# Fitting a minibinder to a charged helical surface

How does a small protein grip a surface where greasy side chains lie among charged ones? The target, a plasmid stabilization protein from Pseudomonadota, presents leucine and isoleucine beside acidic residues and arginine. A binder must cover the nonpolar patches without leaving charges buried and unpaired.

Target sequence: MNYEFLPEAEAEYLEAIRFYQDKQNRLGALLIDDFERAVNLIVQKPETWRMVHPAGVRRIGLSHFPYSVFYRNSAGRILITAFAHHRRRPGYWLSRV

Starting binder, 88 residues: SEALRKLRFYLLEFFSNAKEFRKATSEKERMEAFRRMIDTLKKMQELLKKATDEAERRQILRFINYLLKEALKLAEYLEKMRKEKEKQ

In silico complex, binder last:
Amino acid sequence: MNYEFLPEAEAEYLEAIRFYQDKQNRLGALLIDDFERAVNLIVQKPETWRMVHPAGVRRIGLSHFPYSVFYRNSAGRILITAFAHHRRRPGYWLSRV
Amino acid sequence: SEALRKLRFYLLEFFSNAKEFRKATSEKERMEAFRRMIDTLKKMQELLKKATDEAERRQILRFINYLLKEALKLAEYLEKMRKEKEKQ
């Protein structure tokens, strides 16, 4: 396993899964699939995605859901700092850096 | 990994039963949905015992703790409804 969540990001991810699974059967699984696709891209090419903070935080958007994965690469290990709905206030995760 | 695949399945199973709990129109249906949620947590505990990678074990434990908090909210709801019936 080549990535970890900050606790706050993990809670955001789990809440998103709960939200979509509650909406319709199978939407939770589709969200997980979309997230895992994004994380695979991050792990394979961690420096490819747009840097959004000088501390090395980068962002990749999901393909099918209105969420972005914010992450840092620390010594070859991916740390997910936010799983952010696109309607959240920009930079709300800054205290986690 | 096999452990993370099972974790994904149990997570979705739990949330599906939580949905059934909220949709239930009878106490019997609510209790059955709640019982299935608890059974899922027990399955996740067994998964934790079998997992050998420490990072995976930490993730499984954090997911169990998150879902347990959700289950406790529903248990509190059940207790509140029980108290209201005793007053009638």

The binder meets this surface with its first and third helices. All structures here are models, and every verdict on binding is a prediction from a computed score, not a measurement. Each mutant is built from and compared with the reference, the best design so far. Residues belong to the binder unless marked as the target's.

## 1. What does K19L/R62E do?

Predicted binding is much weaker, and the mutant cannot be placed reliably on the target. In the reference, K19 rests against target D22 and R62 forms a salt bridge with target E10. Both positive charges disappear, and E62 would face another acid. Repulsion is plausible, but the two changes cannot be separated.

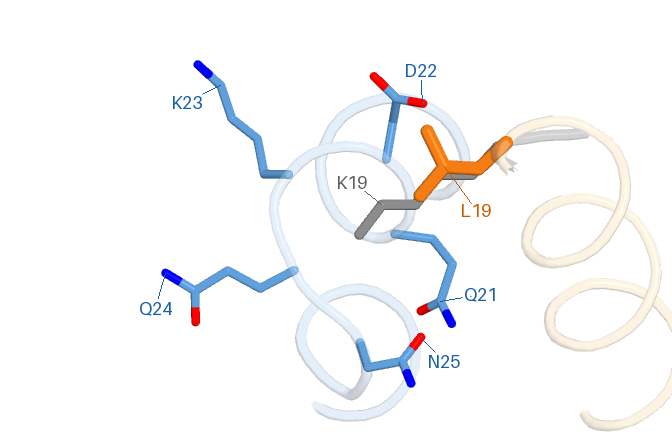
K19L overlaid on the earlier pose near target D22, with the old side chain gray, the new one orange and target residues blue. Here and below, any dashes link polar atoms that lie close in one sampled model; the discussion ignores those that don't recur across predictions.

## 2. How does Q59V fare?

It scores far below the reference. Glutamine at this third-helix position touches target M1, and so does valine, so the contacts do not explain the drop. Valine's branched side chain is generally less suited to helices, which may contribute.

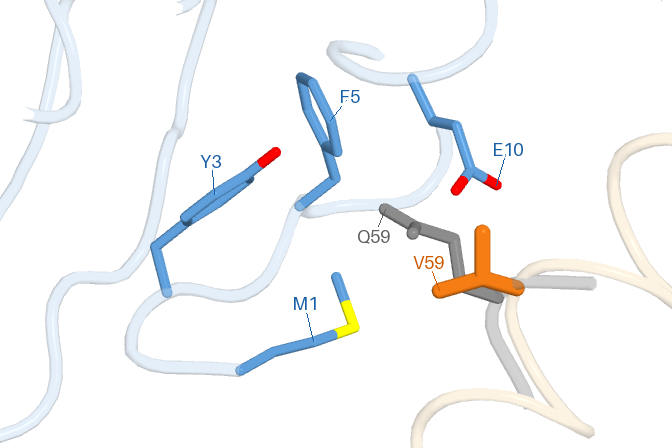
Q59V with target M1, Y3, F5 and E10.

## 3. What happens with R8K/L12K?

The mutant is predicted to bind much worse, and its position on the target is uncertain. R8 had paired with target D33 and E36, while L12 nestled among target Q21, G28, A29 and I32. A charged lysine probably suits that largely nonpolar spot poorly, though R8K may share the blame.

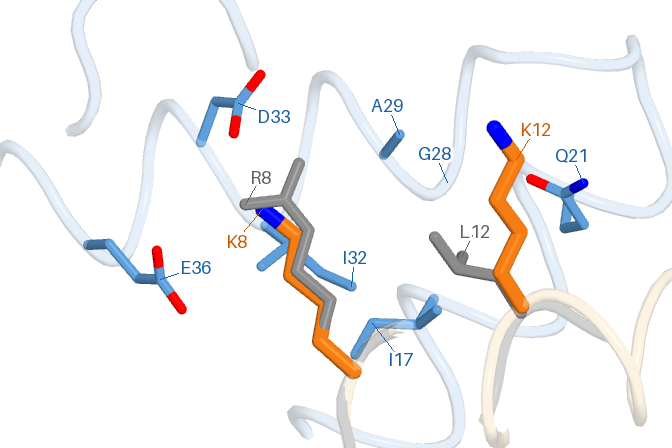
R8K/L12K overlaid on the earlier pose near target Q21, G28, A29, I32, D33 and E36.

## 4. What is the effect of F63K?

Predicted binding is about the same, and the change is not kept. Phenylalanine lay against target E10 and L14. Lysine still touches that leucine and forms a salt bridge with the glutamate, while L11 loses touch with target I17. The gains and losses may offset each other.

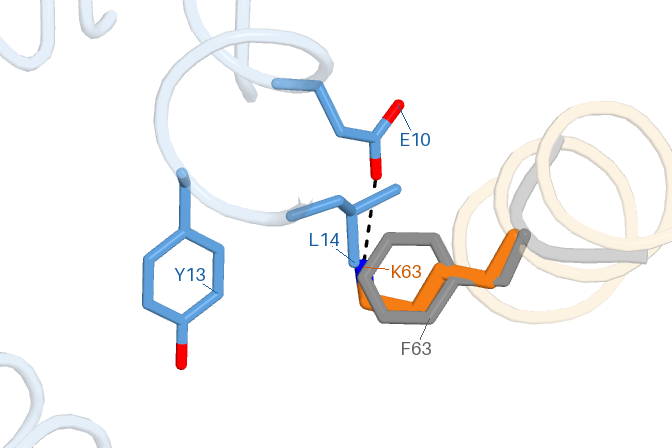
F63K with target E10, Y13 and L14.

## 5. Where does E70Y lead?

Predicted binding is stronger, and this mutant becomes the reference. E70 had no lasting contact with the target, whereas tyrosine lies against target R18. An aromatic ring offers arginine a broad surface, which likely extends the interface. An unfavorable approach between R58 and target R77 also disappears.

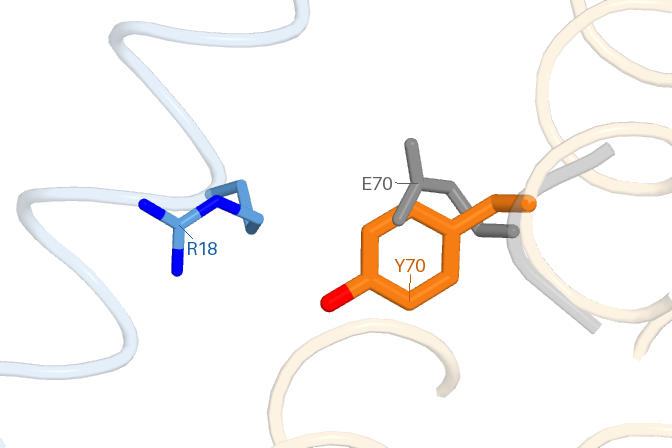
E70Y with target R18.

## 6. How does T25K/F63Y compare?

It is superior by the score, so both changes join E70Y in the reference. Loop position 25 makes no steady target contact before or after. Y63 keeps the contact with target L14 but gives up target E10.

Elsewhere, Y66 gains a hydrogen bond to the backbone of target E15, R22 no longer crowds the like-charged target R18, and A55 and Q59 leave target M1. The benefit cannot be assigned to either change alone.

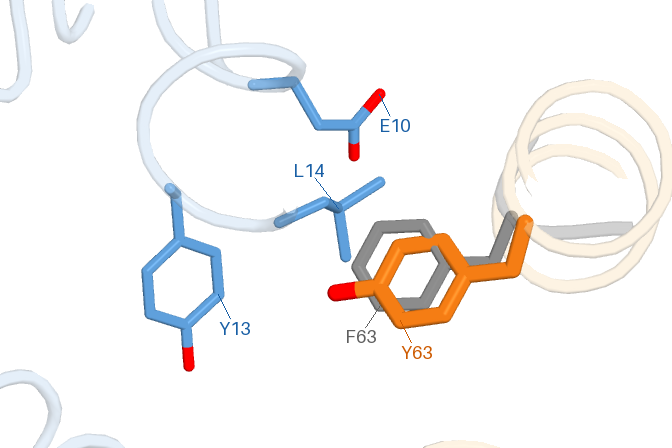
F63Y with target E10, Y13 and L14.

## 7. What comes of K19A?

The score is essentially unchanged, and the reference stays. K19 touches target D22 and, in this reference, hydrogen-bonds to its backbone. Alanine keeps only the touch, and the Y66 hydrogen bond also goes. Neither bond appears essential.

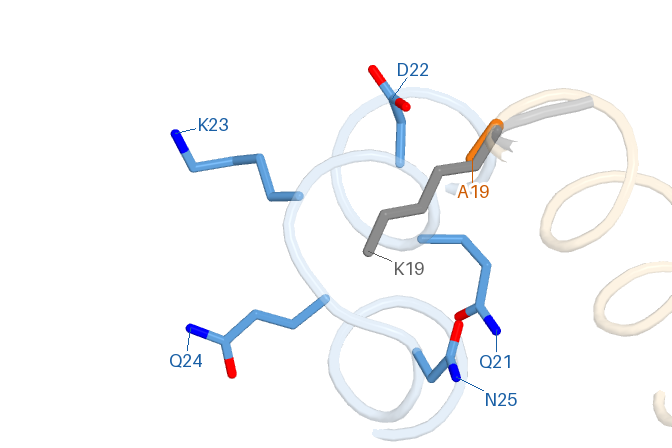
K19A with target Q21 through N25.

## 8. And K19R?

This mutant scores level with the reference and is not adopted. Arginine reproduces lysine's contact and backbone hydrogen bond with target D22. Its larger charged group seems to add nothing here.

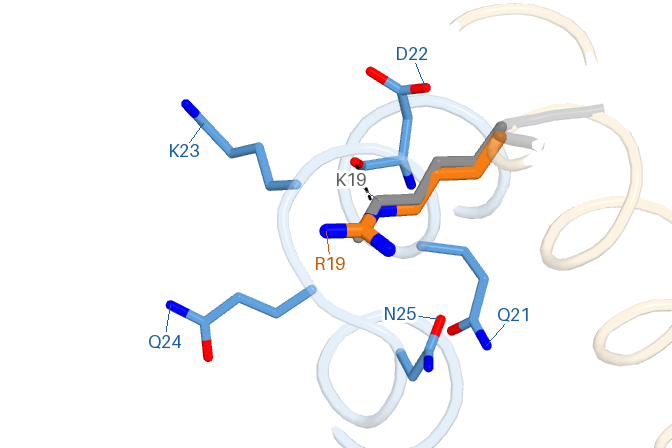
K19R with target Q21 through N25.

## 9. What follows from R8K/Y66F?

Predicted binding is far weaker. K8 still touches target I32 but lacks arginine's salt bridge to target D33. F66 stays against target A11 and L14 but has no hydroxyl to bond with the backbone of target E15. Since that bond vanished harmlessly with K19A, the lost salt bridge is the likelier cause, though this pair cannot prove it.

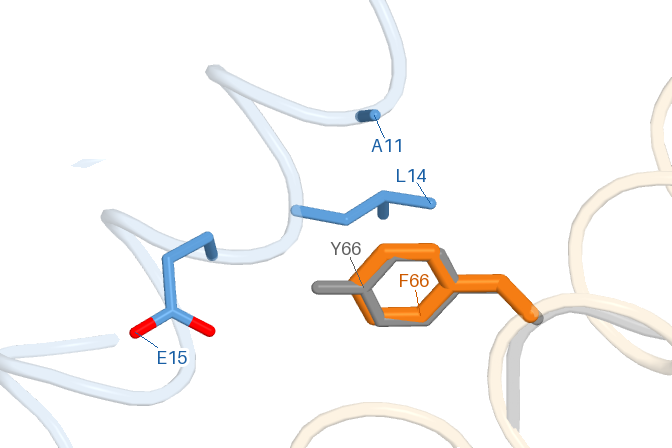
Y66F with target A11, L14 and E15.

## 10. How does L4K/K19A perform?

It roughly ties with the reference and is set aside. Neither leucine nor lysine at position 4 engages the target steadily. A19 again touches target D22, with the hydrogen bonds from positions 19 and 66 gone. The result matches K19A alone, suggesting that L4K matters little.

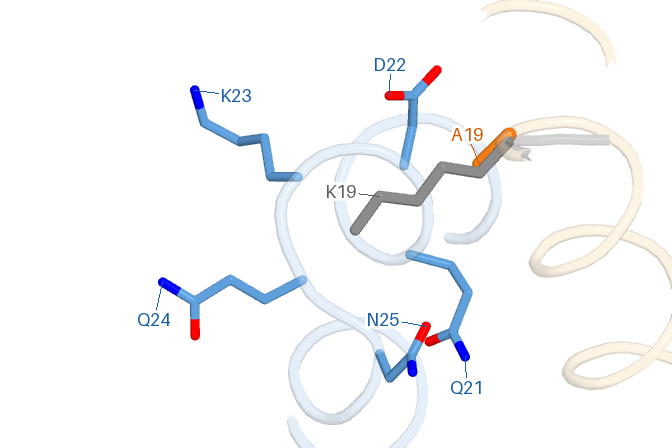
K19A with target Q21 through N25.

## 11. What does R22Y/Y63L bring?

The pair is far inferior by the score. R22 formed a salt bridge with target D22, but tyrosine finds no stable partner. L63 still touches target L14, as Y63 did, while the Y66 hydrogen bond is lost. The missing charge pair is a reasonable suspect, although Y63L may contribute.

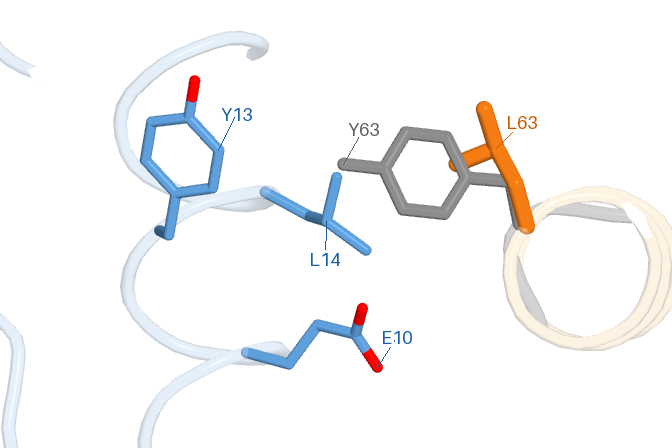
Y63L with target E10, Y13 and L14.

## 12. How does F15D turn out?

It is predicted to bind far worse, with no dependable placement on the target. The F15 ring lay across target I17, R18 and Q21. Aspartate might seem a partner for that arginine, but it is short and costly to strip of water. Losing the nonpolar cover probably outweighs any attraction.

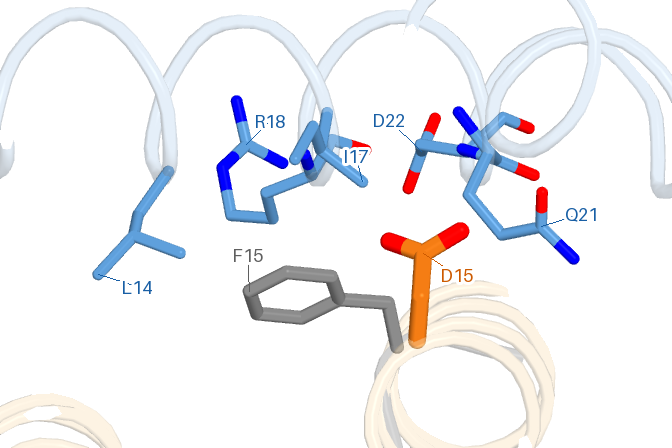
F15D overlaid on the earlier pose near target L14, I17, R18, Q21 and D22.

## 13. What about F15Y/R22I?

The mutant scores below the reference. Y15 retains phenylalanine's contacts and adds a hydrogen bond to the backbone of target L14. I22 gives up the salt bridge with target D22, and the Y66 hydrogen bond goes too. The decline fits a need for positive charge at 22, but the tyrosine's own effect remains unknown.

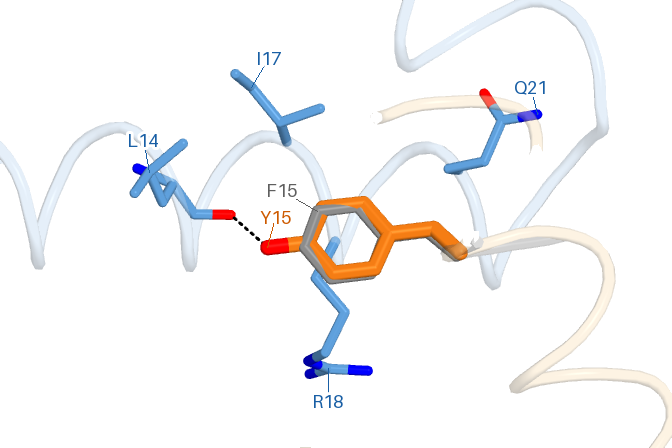
F15Y with target L14, I17, R18 and Q21.

## 14. What results from R8K/R62E?

Predicted binding falls steeply, and the model settles on no trustworthy arrangement. The arginines had paired with target D33 and E10, respectively. Both mutants containing R62E lose a reliable placement, consistent with repulsion from target E10, though each carries a second change.

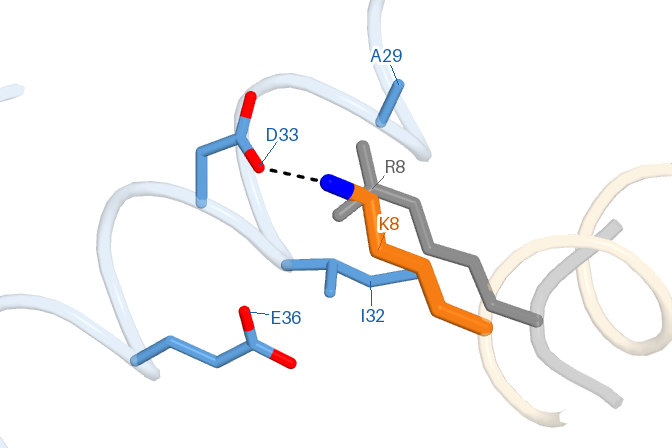
R8K with target A29, I32, D33 and E36.

## 15. What does R8K do alone?

Predicted binding is weaker. Lysine keeps the contact with target I32, but its salt bridge is with target E36 instead of D33, and the Y66 hydrogen bond is lost. Charge alone seems insufficient: arginine's longer reach and flat, hydrogen-bonding tip may fit better. The drop is smaller than in the earlier pairs containing R8K, suggesting that their other changes also cost something.

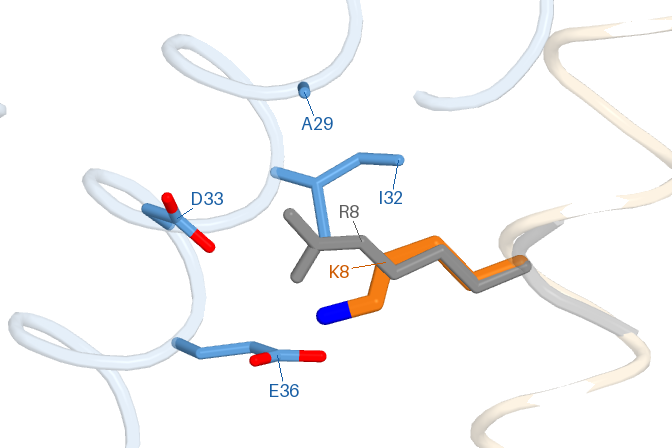
R8K with target A29, I32, D33 and E36.

## 16. Does F34L make a difference?

The score barely moves, and the change is not carried forward. Position 34, in the second helix, has no steady target contact as either residue. The Y66 hydrogen bond again disappears without evident cost.

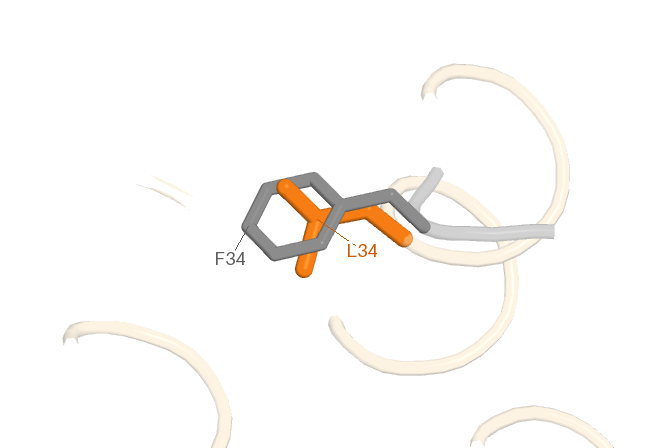
F34L, with no target residue close enough to be drawn.

## 17. How does R8K/F15W score?

It falls far below the reference. K8 again trades target D33 for E36. W15 touches target R18 and Q21 but misses target I17. Y66 loses target A11 and its hydrogen bond, and Y70 loses target R18. Because the drop exceeds that of R8K alone, the bulky tryptophan probably disturbs the fit of the neighboring helix.

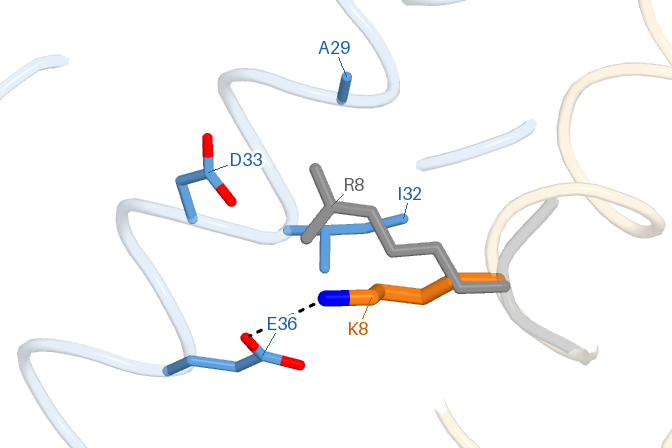
R8K with target A29, I32, D33 and E36.

## Which design comes out on top?

The best is mutant 6, carrying T25K/F63Y/E70Y. It is predicted to bind far better than the start, and its interface is modelled with confidence.

Final binder: SEALRKLRFYLLEFFSNAKEFRKAKSEKERMEAFRRMIDTLKKMQELLKKATDEAERRQILRYINYLLKYALKLAEYLEKMRKEKEKQ

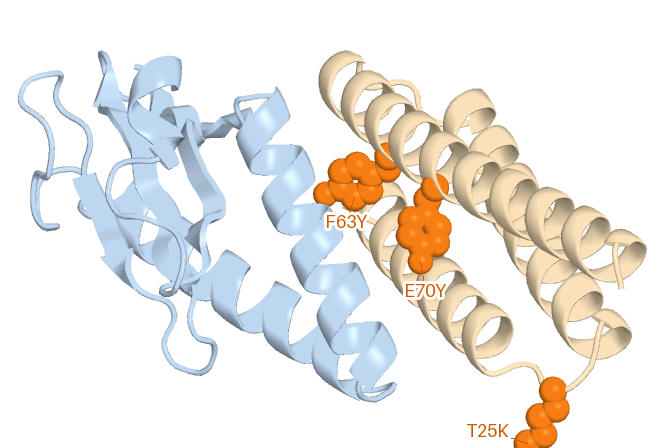
The final complex, with the target pale blue, the binder pale orange and the side chains that differ from the start as orange spheres.

## What does this target want from a binder?

The predictions favor a nonpolar center bordered by positive charges. On the first helix, L11, L12 and F15 cover target L14, I17, I32 and their neighbors, while S16 hydrogen-bonds to target Q21. On the third, Y63 and Y66 lie against target L14, and Y70 against target R18. Of the retained changes, only E70Y shows a predicted benefit by itself.

Around that center, the models favor arginines at 8, 22 and 62, facing target D33, D22 and E10. The evidence is direct at 8, where even lysine scores worse, and comes from paired changes at the other two. Position 19 tolerates alanine or arginine, 63 tolerates lysine in the starting design, and the changes tried at 4 and 34 matter little.

The predictions argue against aspartate at 15 and valine at 59. Less directly, they disfavor tryptophan at 15, lysine at 12, an uncharged residue at 22 and an acid at 62.